The target was a DoxX-like protein from Actinomycetes, possibly a single domain of it.

Target sequence: MMLRLAGLVIAGTGAAHFAAPELFNPITKAAFPENTREWTYGVGAVEVALGLAVTSKKTRLLGLAGTAGYAYWLTSRVRAGRAEG

Starting nanobody (VHH), numbered sequentially along the chain: QVQLVEYGGGSVQAGGYLRLSCVASGSISSSDILGWYRQAPGKERELVASIVGDDFTDYADSVKGRFTISRDNAKNTVYLQMNSLKPEDTAVYYCAALLLGPDPSVYWGQGTQVTVSS

Predicted starting complex, target first:
Amino acid sequence: MMLRLAGLVIAGTGAAHFAAPELFNPITKAAFPENTREWTYGVGAVEVALGLAVTSKKTRLLGLAGTAGYAYWLTSRVRAGRAEG
Amino acid sequence: QVQLVEYGGGSVQAGGYLRLSCVASGSISSSDILGWYRQAPGKERELVASIVGDDFTDYADSVKGRFTISRDNAKNTVYLQMNSLKPEDTAVYYCAALLLGPDPSVYWGQGTQVTVSS
């Protein structure tokens, strides 16, 4: 039950990238300073997929592992972007 | 549901300053994303500034160095300090809030007019 809600929150966060892409610029522009809009949509789509995977018991472990890897990767890019700026 | 109300608009001479406030009727979380948009007559609405958390910010190139976005979560308020105003900044300014969660929503204020005279 709790992990199903967590999956919906992750998927919802991903979907929000398509509703208001520019609001994510403080994070996405730091991580991807070129082609930021395309990257915003791309990471949004990845988050939707990961969130939906976490929501389902069949794919939950894969979704959690993918979310951890994605979070690590994105955090690394944001940190690198802020250090250069 | 959240309602956003903008304050602080008005008319000012070029080179002047204004501070806009946007007060939310409900609690805004530090994870929620806040921003200011503006729309001049005959133009599309454009992002002016956005803030995530307390210090992750972004600005449109046209306002960078002149405008500052900030938030006060205790007061459910987001601010836009506008310095060195130019006639090109004339627009209706809208507060926007993206509330994250399983059913994310974008909320908009009614807008406040800012007019910058030569």

All structures here were modelled, and every effect on binding was a computed judgement of the modelled interface, never a measurement.

The first variant paired p.Leu100Pro with p.Gly101Ser in the binder's CDR3. Leu100 had rested on target Thr13, while Gly101 only skimmed target Leu8, Val9, Gly12 and Thr13. Given these mutations, the variant was expected to fall short of the starting design, which remained the incumbent. Pro100 met target Val9 instead, Ser101 made no lasting contact, and binder Pro102 and Pro104 lost target Leu8 and Ala16, respectively. Either mutation could have reshaped the loop, since both restrict the backbone.

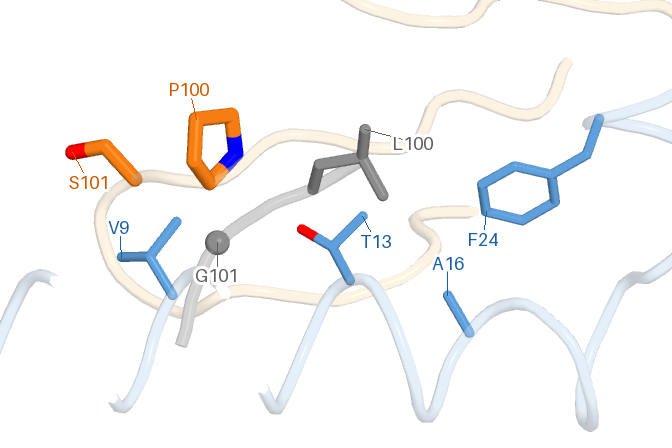
Mutations p.Leu100Pro and p.Gly101Ser near target Val9, Thr13, Ala16 and Phe24, with old side chains gray, new ones orange and target residues blue. These views use one predicted model apiece and draw its polar contacts as dashes; only those that persist from model to model count as bonds in the text.

In CDR2, p.Val52Pro was combined with p.Phe56Met. Val52 had lain against target Pro26, and Phe56 against target Ile27 and Arg82. Relative to the incumbent, the pair was predicted to bind worse and was dropped. Both new residues touched target Pro26 and Ile27, but position 56 no longer reached Arg82. Losing the aromatic ring or straining the backbone with proline may have been responsible.

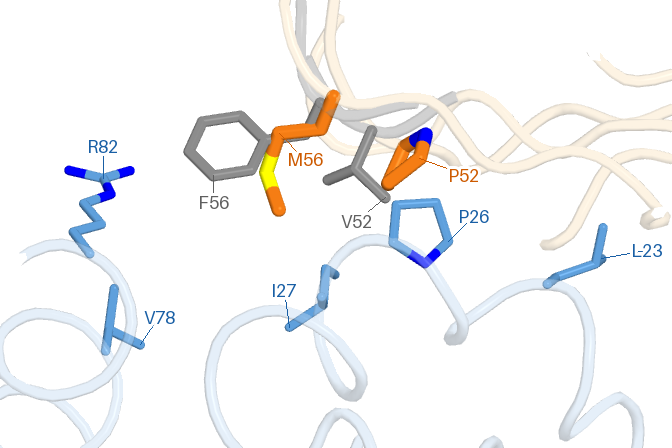
Mutations p.Val52Pro and p.Phe56Met beside target Pro26, Ile27 and Arg82.

Next, p.Val52Ile alone altered the valine that sat on target Pro26. Set against the incumbent, this variant was modelled as the tighter binder and took its place. Ile52 kept target Pro26 and also reached Ile27. The extra carbon probably filled a little more of this hydrophobic patch while preserving valine's branched shape.

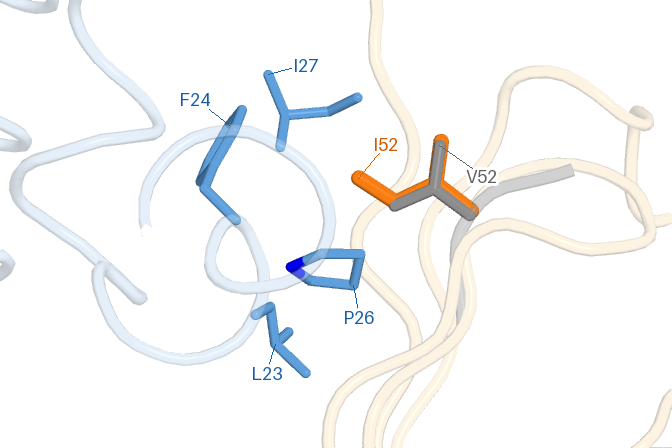
Mutation p.Val52Ile with target Leu23, Phe24, Pro26 and Ile27.

Another variant carried p.Ile33Leu in CDR1 with p.Ser50Asn and p.Asp55Ser in CDR2. Ile33 had covered target Leu23 and Phe24, Ser50 had adjoined target Leu23 and Pro26, and Asp55 had just brushed target Arg82. With these changes, predicted recognition of the target deteriorated sharply, and the incumbent stayed. The variant could not be placed reliably on the target. Asparagine may have crowded the space serine occupied, but the mutations could not be judged separately.

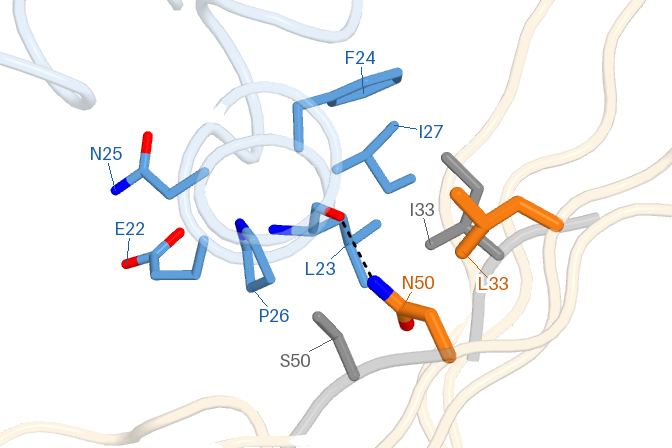
Mutations p.Ser50Asn and p.Ile33Leu near target Leu23, Phe24 and Pro26.

The mutations p.Phe56Ser, p.Asp58Arg and p.Gly101Ser came together. Phe56 had contacted target Ile27, Val78 and Arg82, and Gly101 had grazed the target helix from Leu8 to Thr13. Asp58 in CDR2 had lain on target Pro26, hydrogen-bonded to Asn25 and formed a salt bridge with Lys29. The variant was expected to fall far short of the incumbent and was discarded. No dependable binding mode emerged. Plausibly, arginine repelled target Lys29 while serine at 56 removed a broad hydrophobic surface.

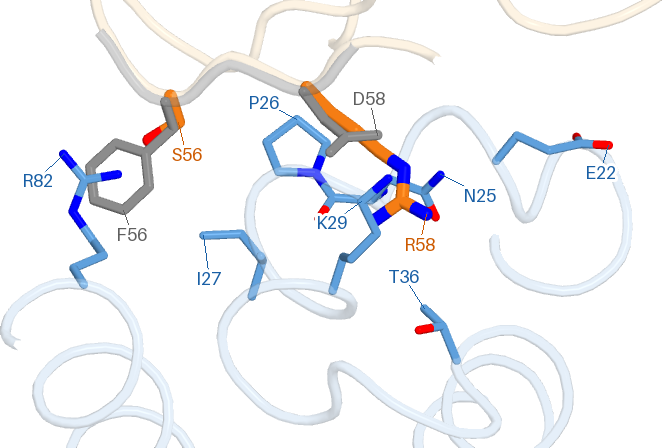
Mutations p.Asp58Arg and p.Phe56Ser, laid onto the earlier design's pose, near target Asn25, Pro26, Ile27, Lys29 and Arg82.

Within CDR2, p.Ile52Met was joined by p.Thr57Tyr. Ile52 had spanned target Pro26 and Ile27, and Thr57 had only fringed Pro26. Relative to the incumbent, predicted binding was much worse, and neither was kept. Met52 held target Ile27 but let go of Pro26, while Tyr57 remained peripheral. Unbranched methionine may have fitted the patch poorly, though that small shift hardly explained so large a drop.

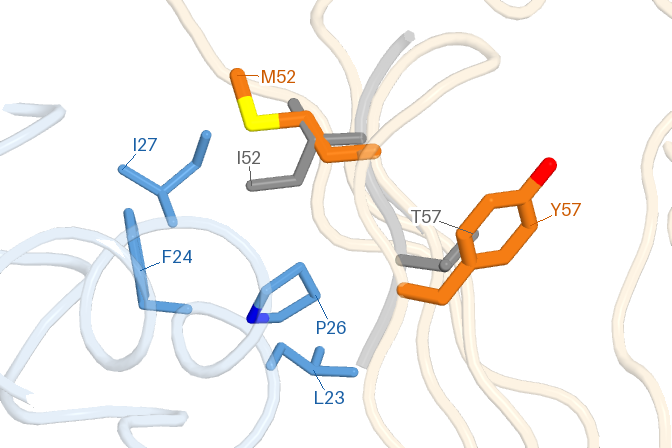
Mutations p.Ile52Met and p.Thr57Tyr beside target Leu23, Phe24, Pro26 and Ile27.

In CDR3, p.Pro102Lys replaced a proline that had nestled against target Leu5, Leu8 and Val9. Between variant and incumbent, the variant was computed to be the weaker binder and was set aside. Lys102 merely brushed target Val9, and binder Pro104 shifted from target Ala16 to Val9. A flexible, charged side chain was probably a poor match for this greasy stretch of helix.

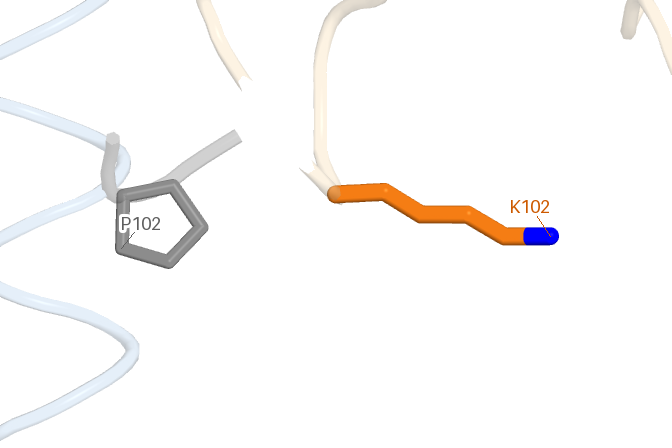
Mutation p.Pro102Lys, with the old binder laid onto the new pose and no target residue near enough to draw.

The next variant combined p.Ile33Met, p.Ile52Tyr and p.Phe56Arg. Ile33 had leaned on target Leu23 and Phe24, Ile52 on target Pro26 and Ile27, and Phe56 on target Ile27, Val78 and Arg82. Once these were made, modelled recognition deteriorated greatly, so the incumbent stood. The variant's position on the target was left uncertain. Tyrosine may have been too bulky at 52, and arginine at 56 would have brought positive charge toward target Arg82.

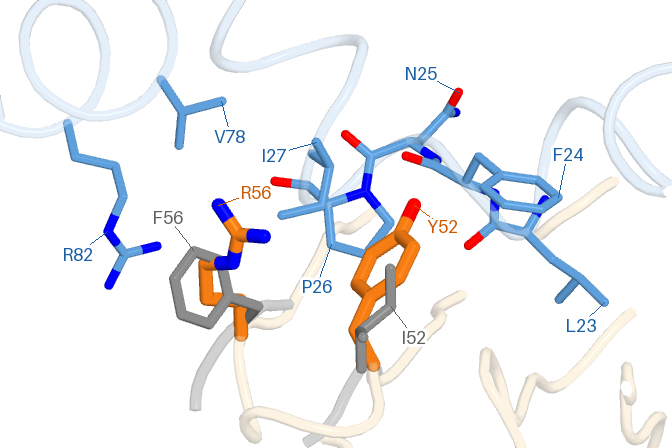
Mutations p.Ile52Tyr and p.Phe56Arg, laid onto the earlier design's pose, near target Pro26, Ile27, Val78 and Arg82.

Then p.Leu34Met in CDR1 was paired with p.Val106Leu in CDR3. Leu34 had made only glancing contact with target Leu23, as had Val106 with target Ala19 and Ala20. Given both mutations, the variant was expected to surpass the incumbent, and both were carried forward. Met34 stayed marginal, Leu106 settled onto Ala20 in a target loop, and binder Ser50 gained a hydrogen bond to the backbone of target Leu23. Leucine's longer reach was a plausible reason, although neither mutation was tested alone.

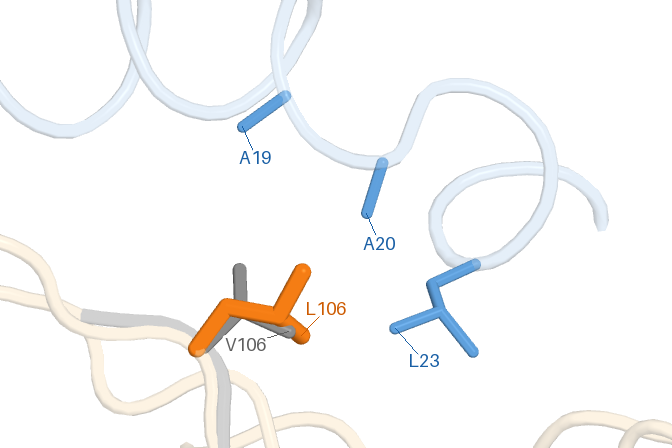
Mutation p.Val106Leu with target Ala19, Ala20 and Leu23.

On its own, p.Phe56Tyr added a hydroxyl to the ring lying against target Ile27 and Arg82. Relative to the incumbent, it was predicted to bind about the same, and Phe56 was retained. Tyr56 kept the same partners, although binder Pro102 lost target Val9. The ring apparently did the work, with the hydroxyl adding little.

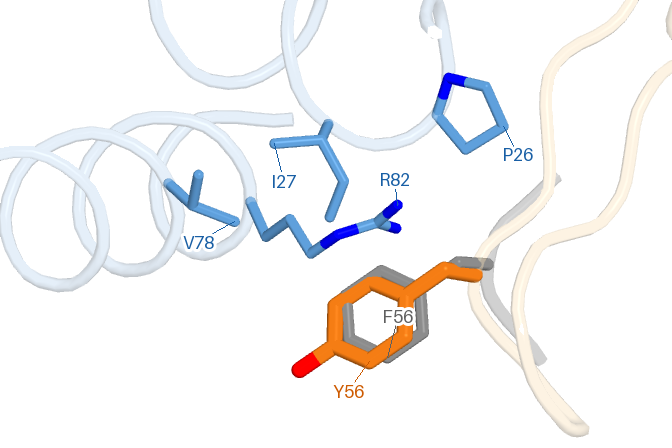
Mutation p.Phe56Tyr among target Pro26, Ile27, Val78 and Arg82.

That mutation, p.Phe56Tyr, returned alongside p.Ile33Met and p.Ile52Met. In the incumbent, Ile33 had touched target Leu23 and Phe24, Ile52 target Pro26, and Phe56 target Ile27 and Arg82. Of the two designs, the variant was modelled to bind more weakly and was not adopted. Met33 and Tyr56 preserved their contacts, but Met52 traded target Pro26 for Ile27, and the hydrogen bond from binder Ser50 disappeared. Since Tyr56 alone had been neutral, suspicion fell on the methionines, particularly Met52, which had left Pro26 before.

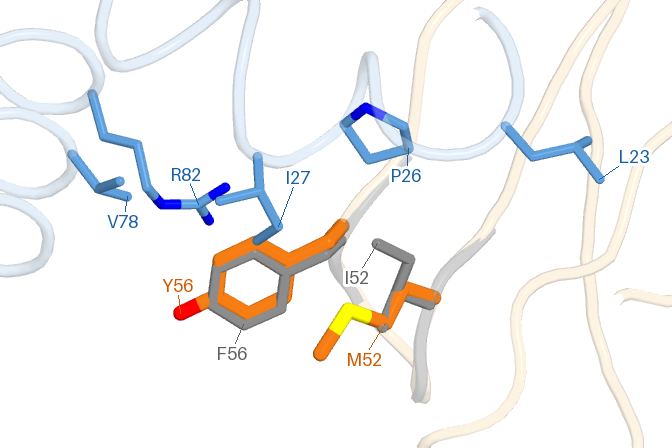
Mutations p.Phe56Tyr and p.Ile52Met near target Leu23, Pro26, Ile27 and Arg82.

Back in CDR3, p.Gly101Val accompanied p.Pro104Gln. Gly101 had passed lightly over the target helix, and Pro104 had sat on target Gly12 and Ala16. With this pair, recognition was predicted to deteriorate severely, leaving the incumbent unchanged. Val101 only grazed target Val9, Gln104 lost target Ala16, and binder Pro102 came away from target Leu5 and Leu8. The Ser50 hydrogen bond also vanished. Glycine and proline probably maintained a loop shape that lay closely along the helix.

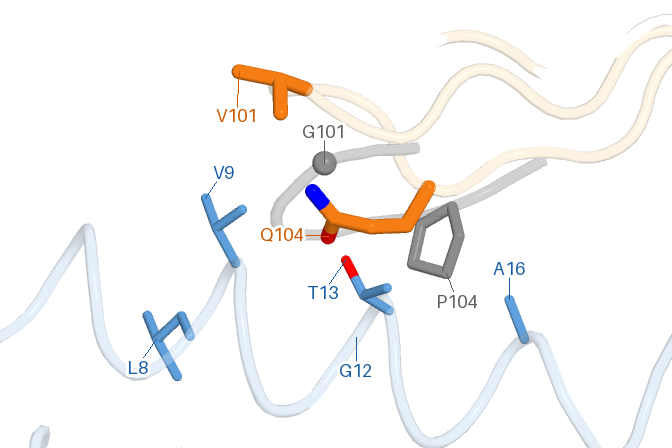
Mutations p.Pro104Gln and p.Gly101Val along target Leu8, Val9, Gly12, Thr13 and Ala16.

The mutation p.Pro102Arg revisited the proline facing target Leu5, Leu8 and Val9. Given this change, the variant was expected to fall far below the incumbent and was dropped. Arg102 scarcely reached target Leu5 and Val9, and binder Pro104 lost target Ala16. As with lysine, a long cation seemed unable to replace a compact nonpolar ring, and removing proline may also have loosened the loop.

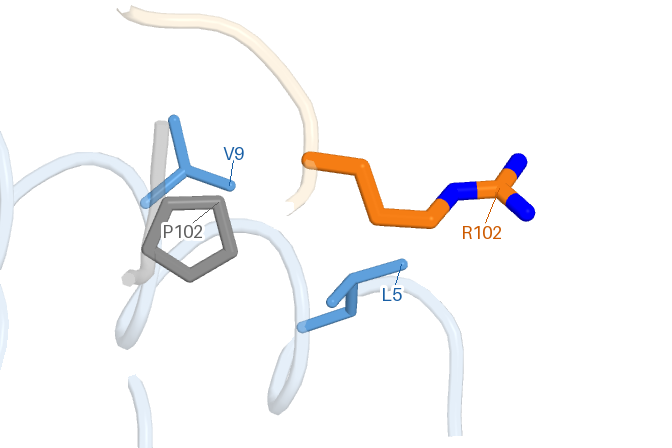
Mutation p.Pro102Arg near target Leu5 and Val9, with the old binder laid onto the new pose.

A further variant brought together p.Ser31Gly in CDR1 with p.Asp54Thr and p.Tyr59Met in CDR2. Ser31 and Asp54 had no consistent target partners, and Tyr59 had lightly touched target Lys29. Relative to the incumbent, it was predicted to bind better and became the new incumbent. Gly31 and Thr54 stayed clear of the target, and Met59 remained marginal. Binder Asp58 lost its close packing with target Lys29 but kept the salt bridge. The contacts did not explain the gain.

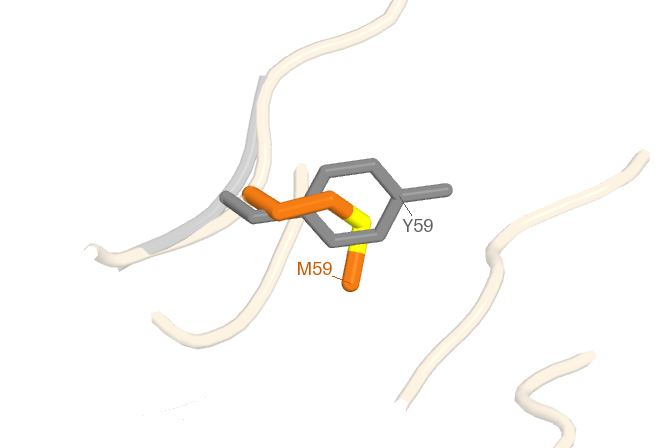
Mutation p.Tyr59Met, with no target residue close enough to draw.

In CDR3, p.Leu106Asp changed a leucine that by then lay loosely beside target Ala20 and Leu23. Compared with the incumbent, the variant was computed to bind more weakly, so Leu106 stayed. Asp106 found no steady partner, and binder Leu98 lost target Leu23. Even at the rim, this nonpolar surface probably offered a carboxylate nothing in exchange for shedding water.

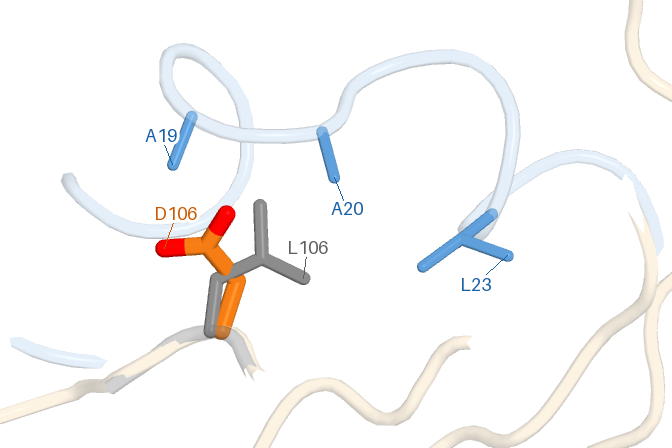
Mutation p.Leu106Asp beside target Ala19, Ala20 and Leu23.

Nearby, p.Pro104Leu replaced the proline seated on target Gly12 and Ala16. With leucine there, predicted recognition deteriorated, and the proline was kept. Leu104 touched target Ala16 and Ala19 but left Gly12. Hydrophobicity alone seemed insufficient, and the compact ring probably suited the shallow surface formed by glycine and alanine.

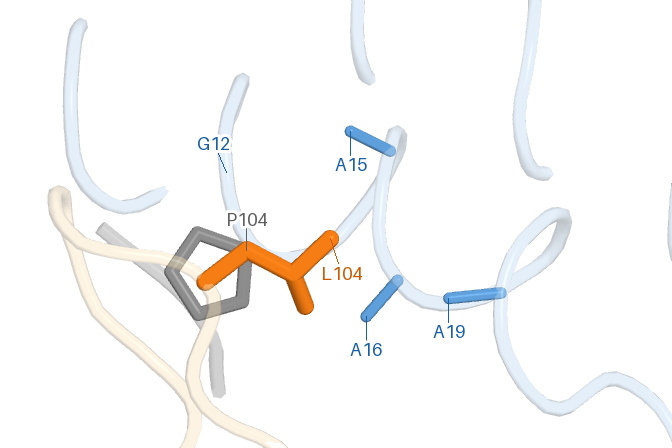
Mutation p.Pro104Leu with target Gly12, Ala15, Ala16 and Ala19.

Mutations p.Phe56Ile and p.Asp58Ser in CDR2 were combined with p.Leu98Tyr in CDR3. Phe56 had met target Ile27 and Arg82, Asp58 had engaged target Asn25, Pro26 and Lys29, and Leu98 had rested on target Ala16, Leu23 and Phe24. Given all three, the variant was expected to fall short of the incumbent and was not taken up. Tyr98 added target Ala20 and a hydrogen bond to the Ala16 backbone. However, Ile56 touched only target Pro26, Ser58 lost both the Asn25 hydrogen bond and the salt bridge, and binder Ser50 lost its hydrogen bond. The CDR2 losses probably outweighed any gains, leaving the value of Tyr98 unresolved.

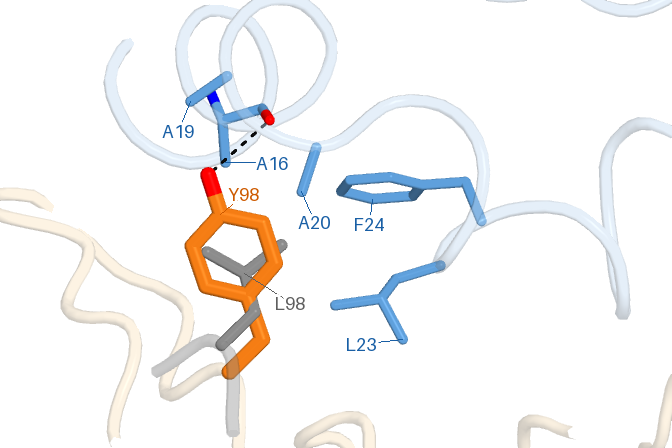
Mutation p.Leu98Tyr among target Ala16, Ala19, Ala20, Leu23 and Phe24.

The best design overall carried p.Ser31Gly, p.Leu34Met, p.Val52Ile, p.Asp54Thr, p.Tyr59Met and p.Val106Leu. It was predicted to bind far better than the starting design, with a confidently modelled interface.

Final sequence: QVQLVEYGGGSVQAGGYLRLSCVASGSISSGDIMGWYRQAPGKERELVASIIGTDFTDMADSVKGRFTISRDNAKNTVYLQMNSLKPEDTAVYYCAALLLGPDPSLYWGQGTQVTVSS

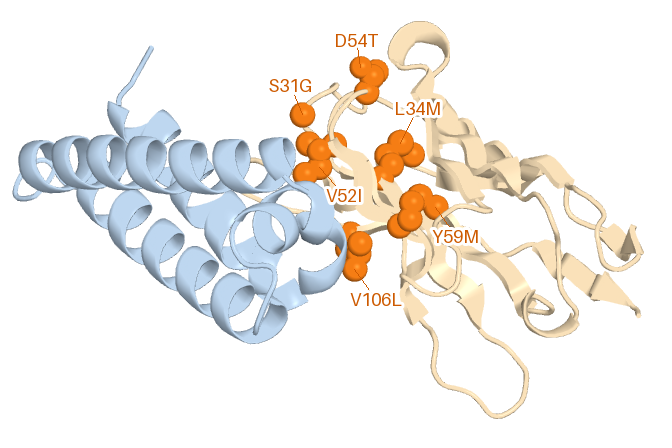
The final complex, with the target pale blue, the binder pale orange and side chains differing from the start as orange spheres.

For this target, the predictions favored a largely hydrophobic, closely fitted surface. Binder Ile33 and Leu98 covered target Leu23 and Phe24, flanked by framework Tyr37 on Leu23 and Leu47 on Glu22, while the small Ser50 hydrogen-bonded to the Leu23 backbone. In CDR2, the preferred residues were branched isoleucine at 52 over target Pro26, phenylalanine or tyrosine at 56 against target Ile27 and Arg82, and aspartate at 58 for target Asn25 and Lys29, although Asp58 was only ever changed alongside other residues. In CDR3, the predictions favored Leu100 on target Thr13, glycine at 101, prolines at 102 and 104 along the target helix from Leu5 to Ala16, and a nonpolar residue at 106.

They disfavored positive charge at binder position 102, aspartate at 106 and leucine at 104. With less certainty, because these came only in combinations, they also argued against methionine or tyrosine at 52, a nonaromatic residue at 56 and any replacement of Gly101.